The starting design is a 119-residue nanobody modelled against barstar, the barnase inhibitor from Bacilli. All structures and effects described here are computed rather than measured, with each predicted complex scored at its interface.

Target sequence: MALNIKMIQCYSDLNETVVLDFMPCKEEDYDFIYDFYDQTNTEFLRIFETDYTRLIGPYLQPLFPLRDPITFELQPKFDSCFDQLLSKEDWEKLLDVLTFEALPNVIKKEKYFYESFISWHKKQLGWADMIMIEGNQ

Starting nanobody: QVQLQESGGGLVQAGGSLRLSCAASERLSDLNAMGWYRQAPGKEREFVATIGRDDDTKYADSVKGRFTISRDNAKNTVYLQMNSLKPEDTAVYYCAAFKRVLKRGVRYWGQGTQVTVSS

This is the structural model for those sequences.
């Protein structure tokens, strides 16, 4: 089955090769998360490095250190070289910051990006226990 | 490949205590975390407790104050001390180990040990 990828862009273009994928799952599916996505039509979100760096990173990186929801291990910083899991509660903190600190002060094209990012994550957190961040570096 | 072997399950009366053990095939210091999960008949596997490399622990709300996770690095073994057991604690208990392999976190499972709490 083909993967169901949602992409949103603001400053990036399709020539960028560095991405971050946001892959929601229930804890029971984590061990075989790629089989889960292969066997279901579950959507994941892709953004590109330029848009992460400009629009999401400034709000995500200061939330660290955060605890991994499976291992309870303290994650001292965001590091796109590793798959990183954030709990539903930690995602809710990020979405609140984006909603109340980022979104009120954006230009028109940034508004679409933030609203899409926020609404997509809120939808996924209605069913998922966690959302994994996977980089391709 | 991390291999895990649970022991210590059995039949116990409500209010009793039981201690589960889980031996790992690698040094515990080479693992990011270890933990316990359980699965009752007809239910999905659920989180019970974890212990991280720095001895930080986390417990499911249903077991807080009754269960204690601990480890012995010299024996490569993690323990789950279960006190004030209830019939609702009846389940197969699984040991789990979490190890980062390259960029990914991988979780390994033991075979499980049955805990039965009679009323």

Residues are numbered sequentially along each chain, without an antibody numbering scheme. The nanobody's CDR3 loop makes most of the contacts, reaching from the target's helix at Glu27 and Tyr30 to its loop at Phe82 and Asp83. CDR1 and CDR2 sit by the target's Arg67, Thr71, Phe72 and Glu73. Each mutant is compared with its parent, the best design up to that point.

What happens when Arg53 in CDR2, which only grazes the target's Glu73, is changed to Gly? The mutant is inferior by the score, and Arg53 stays. No reliable pose emerges, and so faint a contact hardly explains the result. The loss of a positive charge near a glutamate, or a looser loop, may contribute.

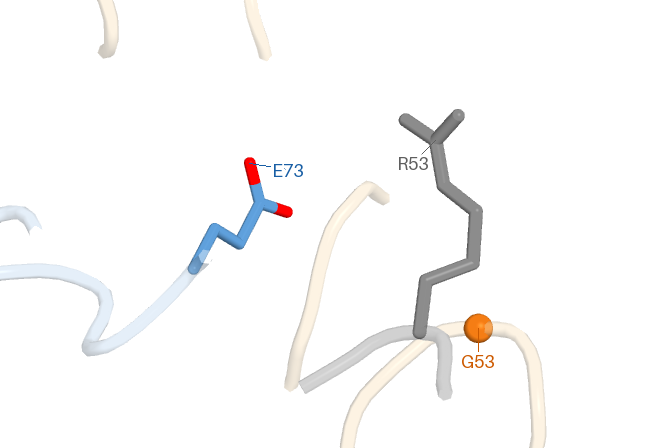
Arg53 to Gly beside the target's Glu73, with the old side chain in gray, the new residue in orange and the target in blue. Dashes in these pictures mark polar contacts in a single prediction; a bond that most other predictions lack is treated as absent in the text.

What does Ala33 to Glu do in CDR1, where the alanine rests against the target's Thr71? The predicted effect is negative, so the parent is kept. The mutant cannot be placed with confidence. A site that suits a methyl group may lack room for glutamate, and the target's nearby Glu73 could repel it.

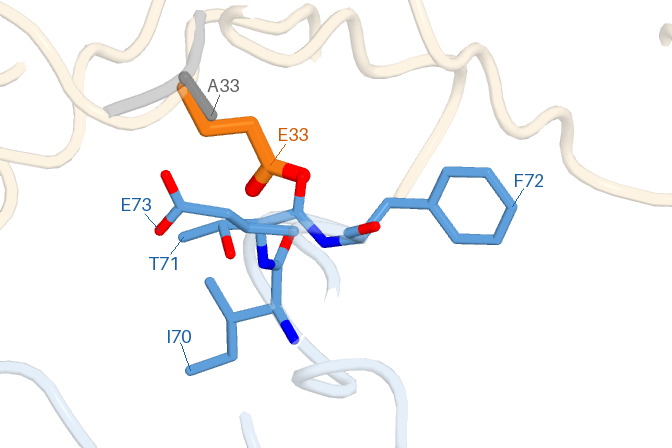
Ala33 to Glu, overlaid on the parent's pose, with target residues Ile70 through Glu73.

Arg107 in CDR3 forms salt bridges with the target's Glu27 and Asp31, hydrogen-bonds to the Glu27 backbone and lies against Asp31 and Ile70. How does Arg107 to Ala fare? It is predicted to weaken binding and is set aside. Its pose is uncertain, but alanine has neither the charge nor the reach to engage the two acids, which is the likely cost.

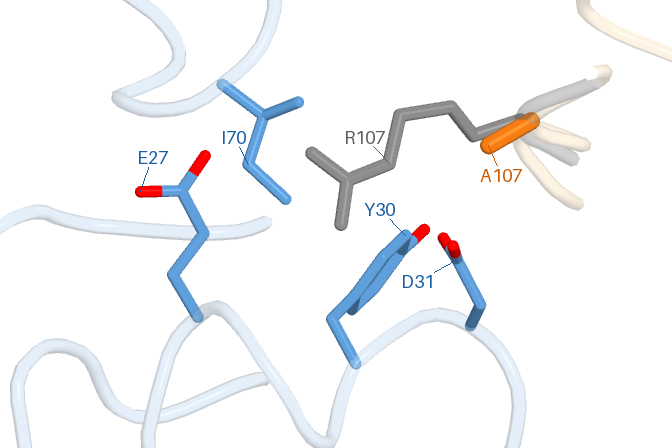
Arg107 to Ala, overlaid on the parent's pose, with the target's Glu27, Tyr30, Asp31 and Ile70.

What follows from Arg104 to Val, at a CDR3 position that leans on the target's Tyr34? The modelled interface deteriorates, and the arginine is retained. There is no dependable pose to inspect. A short, branched valine probably cannot reach the same surface, and it gives up a positive charge in an acidic neighbourhood.

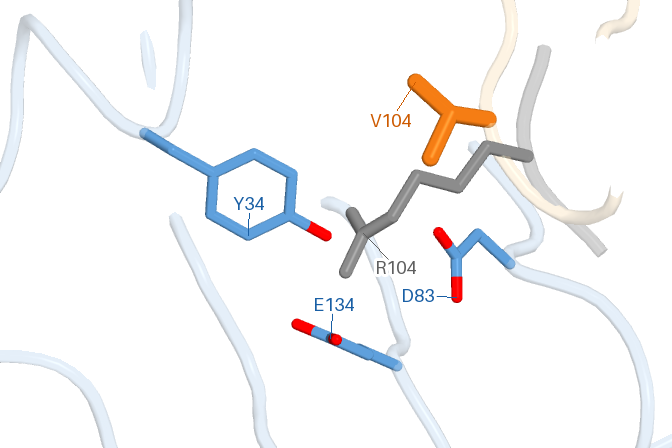
Arg104 to Val near the target's Tyr34, Asp83 and Glu134.

Next along CDR3, Gly105 hydrogen-bonds through its backbone to the target's Tyr30. What is the effect of Gly105 to Pro? The modelled interface improves, and this mutant becomes the parent. Proline keeps the hydrogen bond and adds packing against the target's Thr71. The binder's Arg104 gains a hydrogen bond to Tyr30 while leaving Tyr34, and its Arg107 loses packing with Ile70. The ring plausibly fills a small space and steadies the loop, since proline restricts a backbone that glycine leaves free.

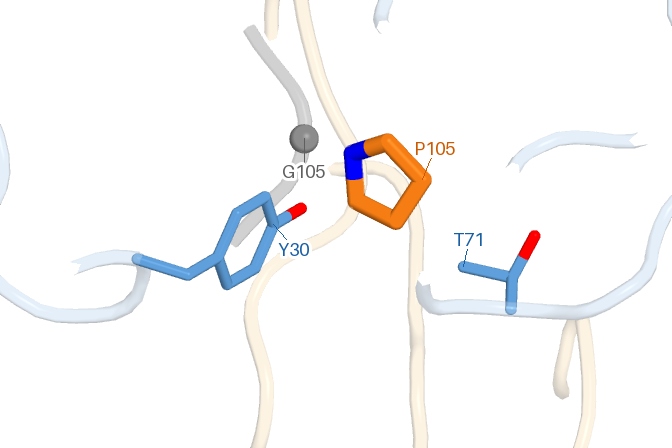
Gly105 to Pro with the target's Tyr30 and Thr71.

How does the design respond to Lys58 to Gly in CDR2, where the lysine lies against the target's Phe72? The mutation is predicted to strengthen binding and is carried forward with Pro105. Gly58 scarcely reaches Phe72, while the binder's Asp56 recovers the packing against the target's Arg67 seen in the starting design. Removing a long side chain may let CDR2 settle differently, although the contacts do not fully explain the gain.

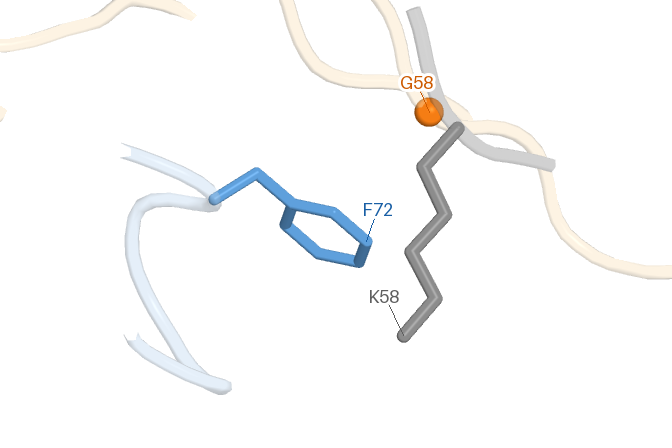
Lys58 to Gly beside the target's Phe72.

In this parent, Arg104 hydrogen-bonds to the target's Tyr30 and presses against both Tyr30 and Asp83. What comes of Arg104 to Asn? The mutant is far inferior by the score and is dropped. Its placement is unresolved. Asparagine can form hydrogen bonds but is shorter and neutral, which suggests that polarity alone does not meet the needs of this site.

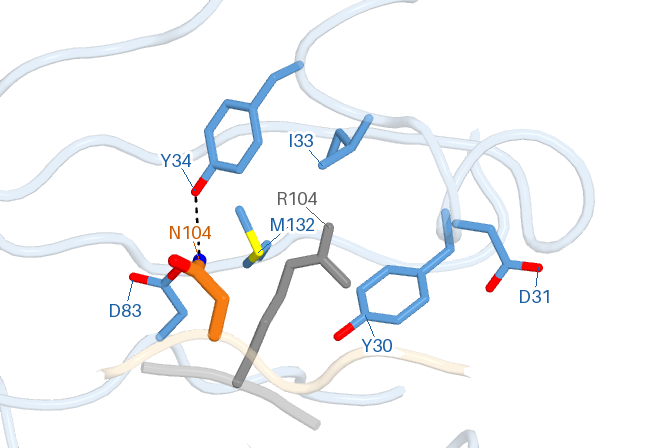
Arg104 to Asn among target residues including Tyr30, Asp31, Tyr34 and Asp83.

What about Arg107 to Thr, now that the arginine pairs with the target's Glu27 and Asp31 and rests against Tyr30 and Asp31? The predicted effect is strongly negative, leaving the parent in place. No trustworthy pose results. Threonine offers a hydroxyl that alanine lacks, but that is unlikely to replace a charged group spanning two carboxylates.

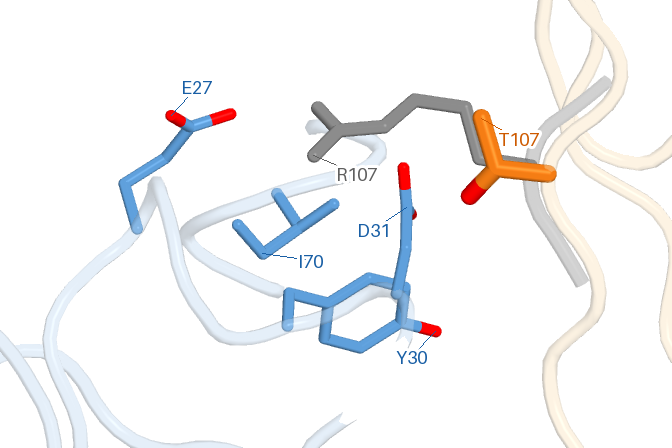
Arg107 to Thr, overlaid on the parent's pose, with the target's Glu27, Tyr30, Asp31 and Ile70.

Where does Arg104 to Gly lead, given that arginine's contacts with the target's Tyr30 and Asp83? The modelled interface deteriorates sharply, and the mutation is discarded. The complex has no well-defined arrangement. Glycine may loosen CDR3, but the simplest reading across valine, asparagine and glycine is that all lack arginine's length and charge.

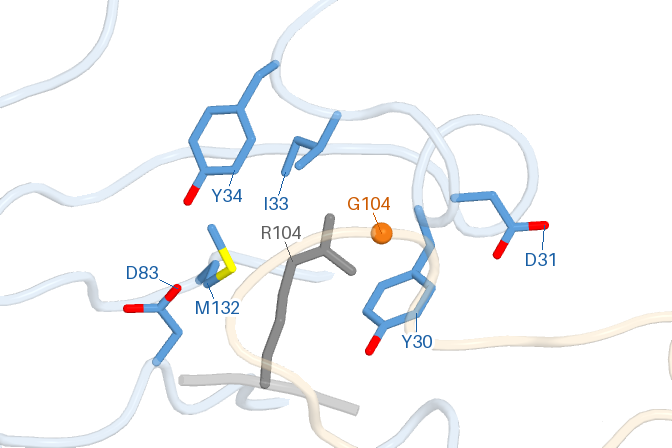
Arg104 to Gly, overlaid on the parent's pose, near the target's Tyr30, Tyr34 and Asp83.

Met34 in the binder's CDR1 makes no consistent contact with the target. What does Met34 to Val do? The score is essentially unchanged, and the parent keeps methionine. Valine makes no lasting contact either, so the position probably contributes little to the interface directly.

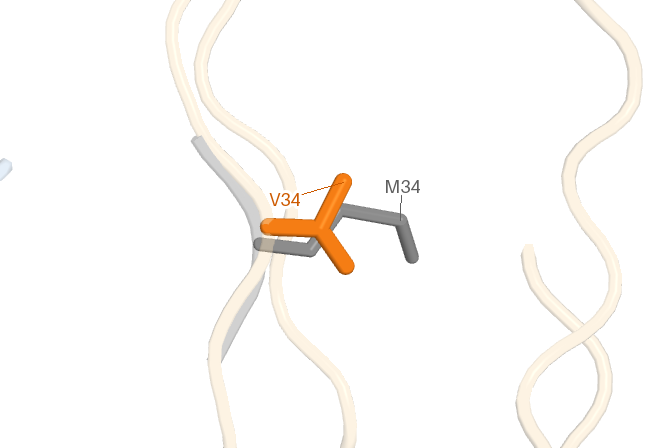
Met34 to Val, with no target residue close enough to be drawn.

Pro105 touches the target's Thr71 and holds a backbone hydrogen bond to its Tyr30. How does Pro105 to Arg compare? It is predicted to weaken binding greatly, so proline stays. Arg105 forms salt bridges with the target's Asp68 and Asp83 and a hydrogen bond to the Asp83 backbone, and the binder's Arg100 also pairs with Asp83. However, proline's contacts are gone, the binder's Lys103 loses its salt bridge and packing with Asp83, and its Arg104 no longer lies against Tyr30. The new arginine seems to compete for an acid that already has a partner, so its salt bridges come at the expense of its neighbours.

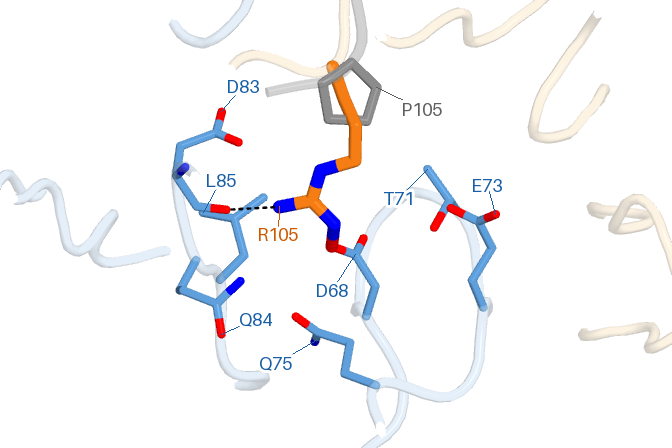
Pro105 to Arg among target residues including Asp68, Thr71 and Asp83.

What results from Arg107 to Val, at the position that bridges the target's Glu27 and Asp31? By the score, this mutant is far inferior to the parent, which is retained. Its pose cannot be assigned reliably. Valine is nonpolar and offers the acids no partner. Together with alanine and threonine, it points to a need for a long, positive side chain here.

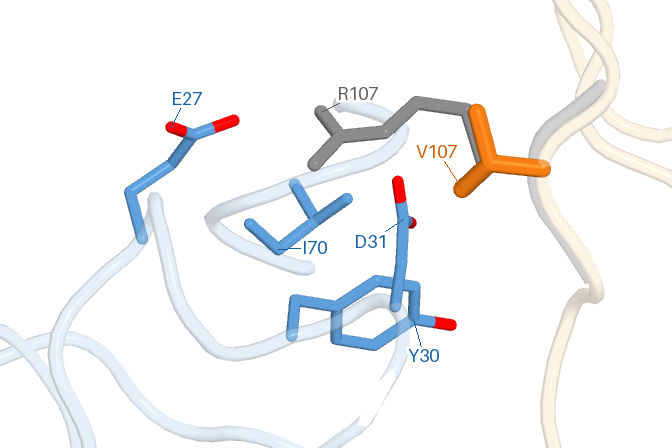
Arg107 to Val, overlaid on the parent's pose, with the target's Glu27, Tyr30, Asp31 and Ile70.

Lys103 in CDR3 lies against the target's Phe82 and Asp83, makes a salt bridge and a backbone-to-backbone hydrogen bond with Asp83, and hydrogen-bonds to the Gly135 backbone. What changes with Lys103 to Arg? The predicted effect is about neutral, and lysine remains. Arginine preserves these interactions, touches the target's Cys81 and adds hydrogen bonds to the backbones of Ser80, Cys81 and Gln137. The shared charge and backbone pairing probably matter most, as the extra bonds bring no clear benefit.

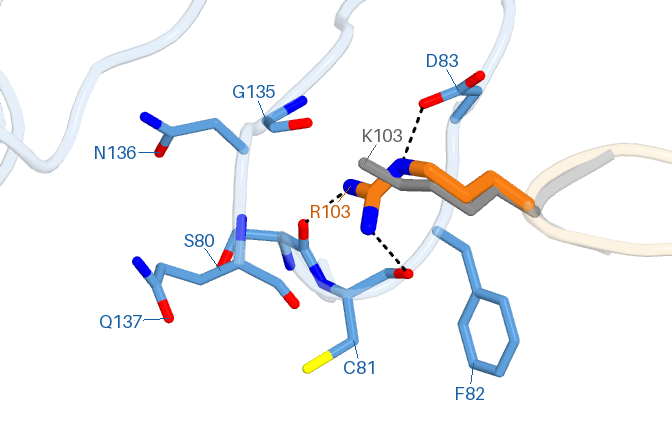
Lys103 to Arg with target residues Ser80 through Asp83 and Gly135 through Gln137.

What is the effect of Gly52 to Thr, at a CDR2 position with no persistent target contact? The mutant is superior by the score and becomes the parent, adding Thr52 to Gly58 and Pro105. Threonine nestles against the target's Phe72 and Glu73, and the binder's Phe98 regains packing with the target's Tyr30. A compact side chain appears to occupy space that glycine leaves empty.

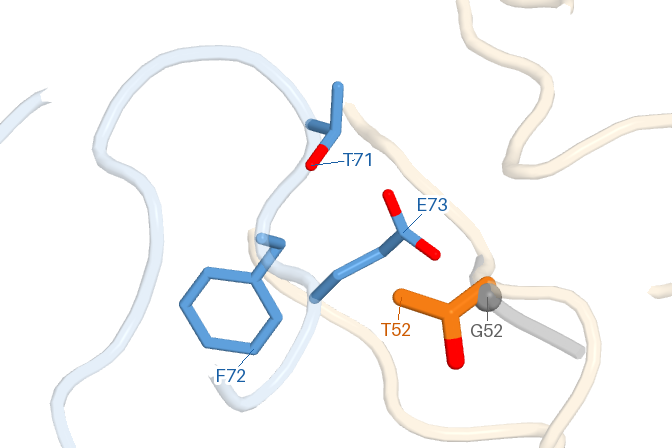
Gly52 to Thr beside the target's Thr71, Phe72 and Glu73.

With Thr52 resting against the target's Phe72 and Glu73, how does Thr52 to Asn fare? The modelled interface deteriorates markedly, and threonine is kept. Asparagine hydrogen-bonds to the Phe72 backbone but loses the packing, while the binder's Arg104 gains a hydrogen bond to the target's Tyr30. Threonine's branched shape and methyl group likely fit better than an amide, which is costly to remove from water.

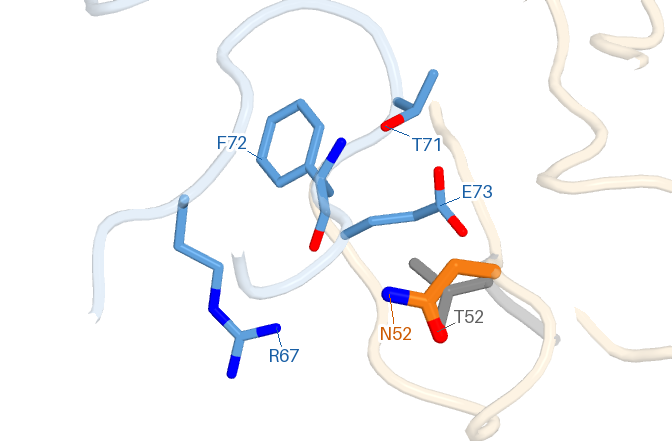
Thr52 to Asn with the target's Arg67, Thr71, Phe72 and Glu73.

The best design overall combines Gly52 to Thr, Lys58 to Gly and Gly105 to Pro. It is far superior to the starting design by the score, and its interface is predicted with confidence.

Final nanobody: QVQLQESGGGLVQAGGSLRLSCAASERLSDLNAMGWYRQAPGKEREFVATITRDDDTGYADSVKGRFTISRDNAKNTVYLQMNSLKPEDTAVYYCAAFKRVLKRPVRYWGQGTQVTVSS

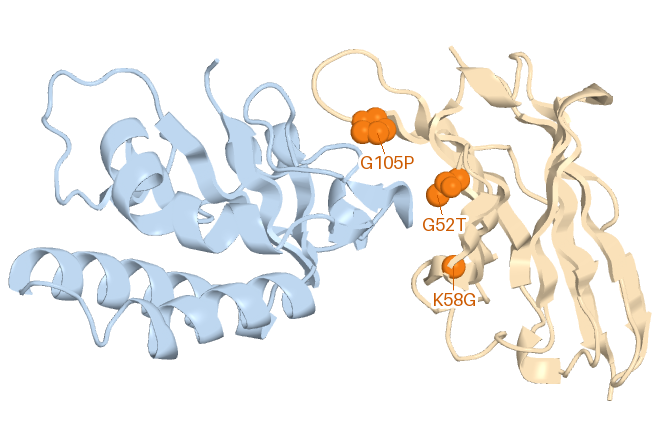
The whole final complex, with the target in pale blue, the binder in pale orange and the side chains that differ from the start as orange spheres.

Against this target, the predictions favor a CDR3 that presents long, positive side chains to an acidic surface. The binder's Arg107 spans the target's Glu27 and Asp31, its Arg104 lies against Tyr30 and Asp83, and either Lys or Arg at position 103 pairs with Asp83. Along the target's Thr71 to Glu73, they favor compact binder residues: Pro105 and Ala33 against Thr71, Thr52 against Phe72 and Glu73, and Gly over Lys at position 58.

The predictions disfavor short, neutral replacements at binder positions 104 and 107, as well as Glu at 33 and Gly at 53. They also argue against trading close packing for new polar bonds, as Arg at 105 and Asn at 52 do. An added salt bridge or hydrogen bond has to be weighed against the contacts it displaces.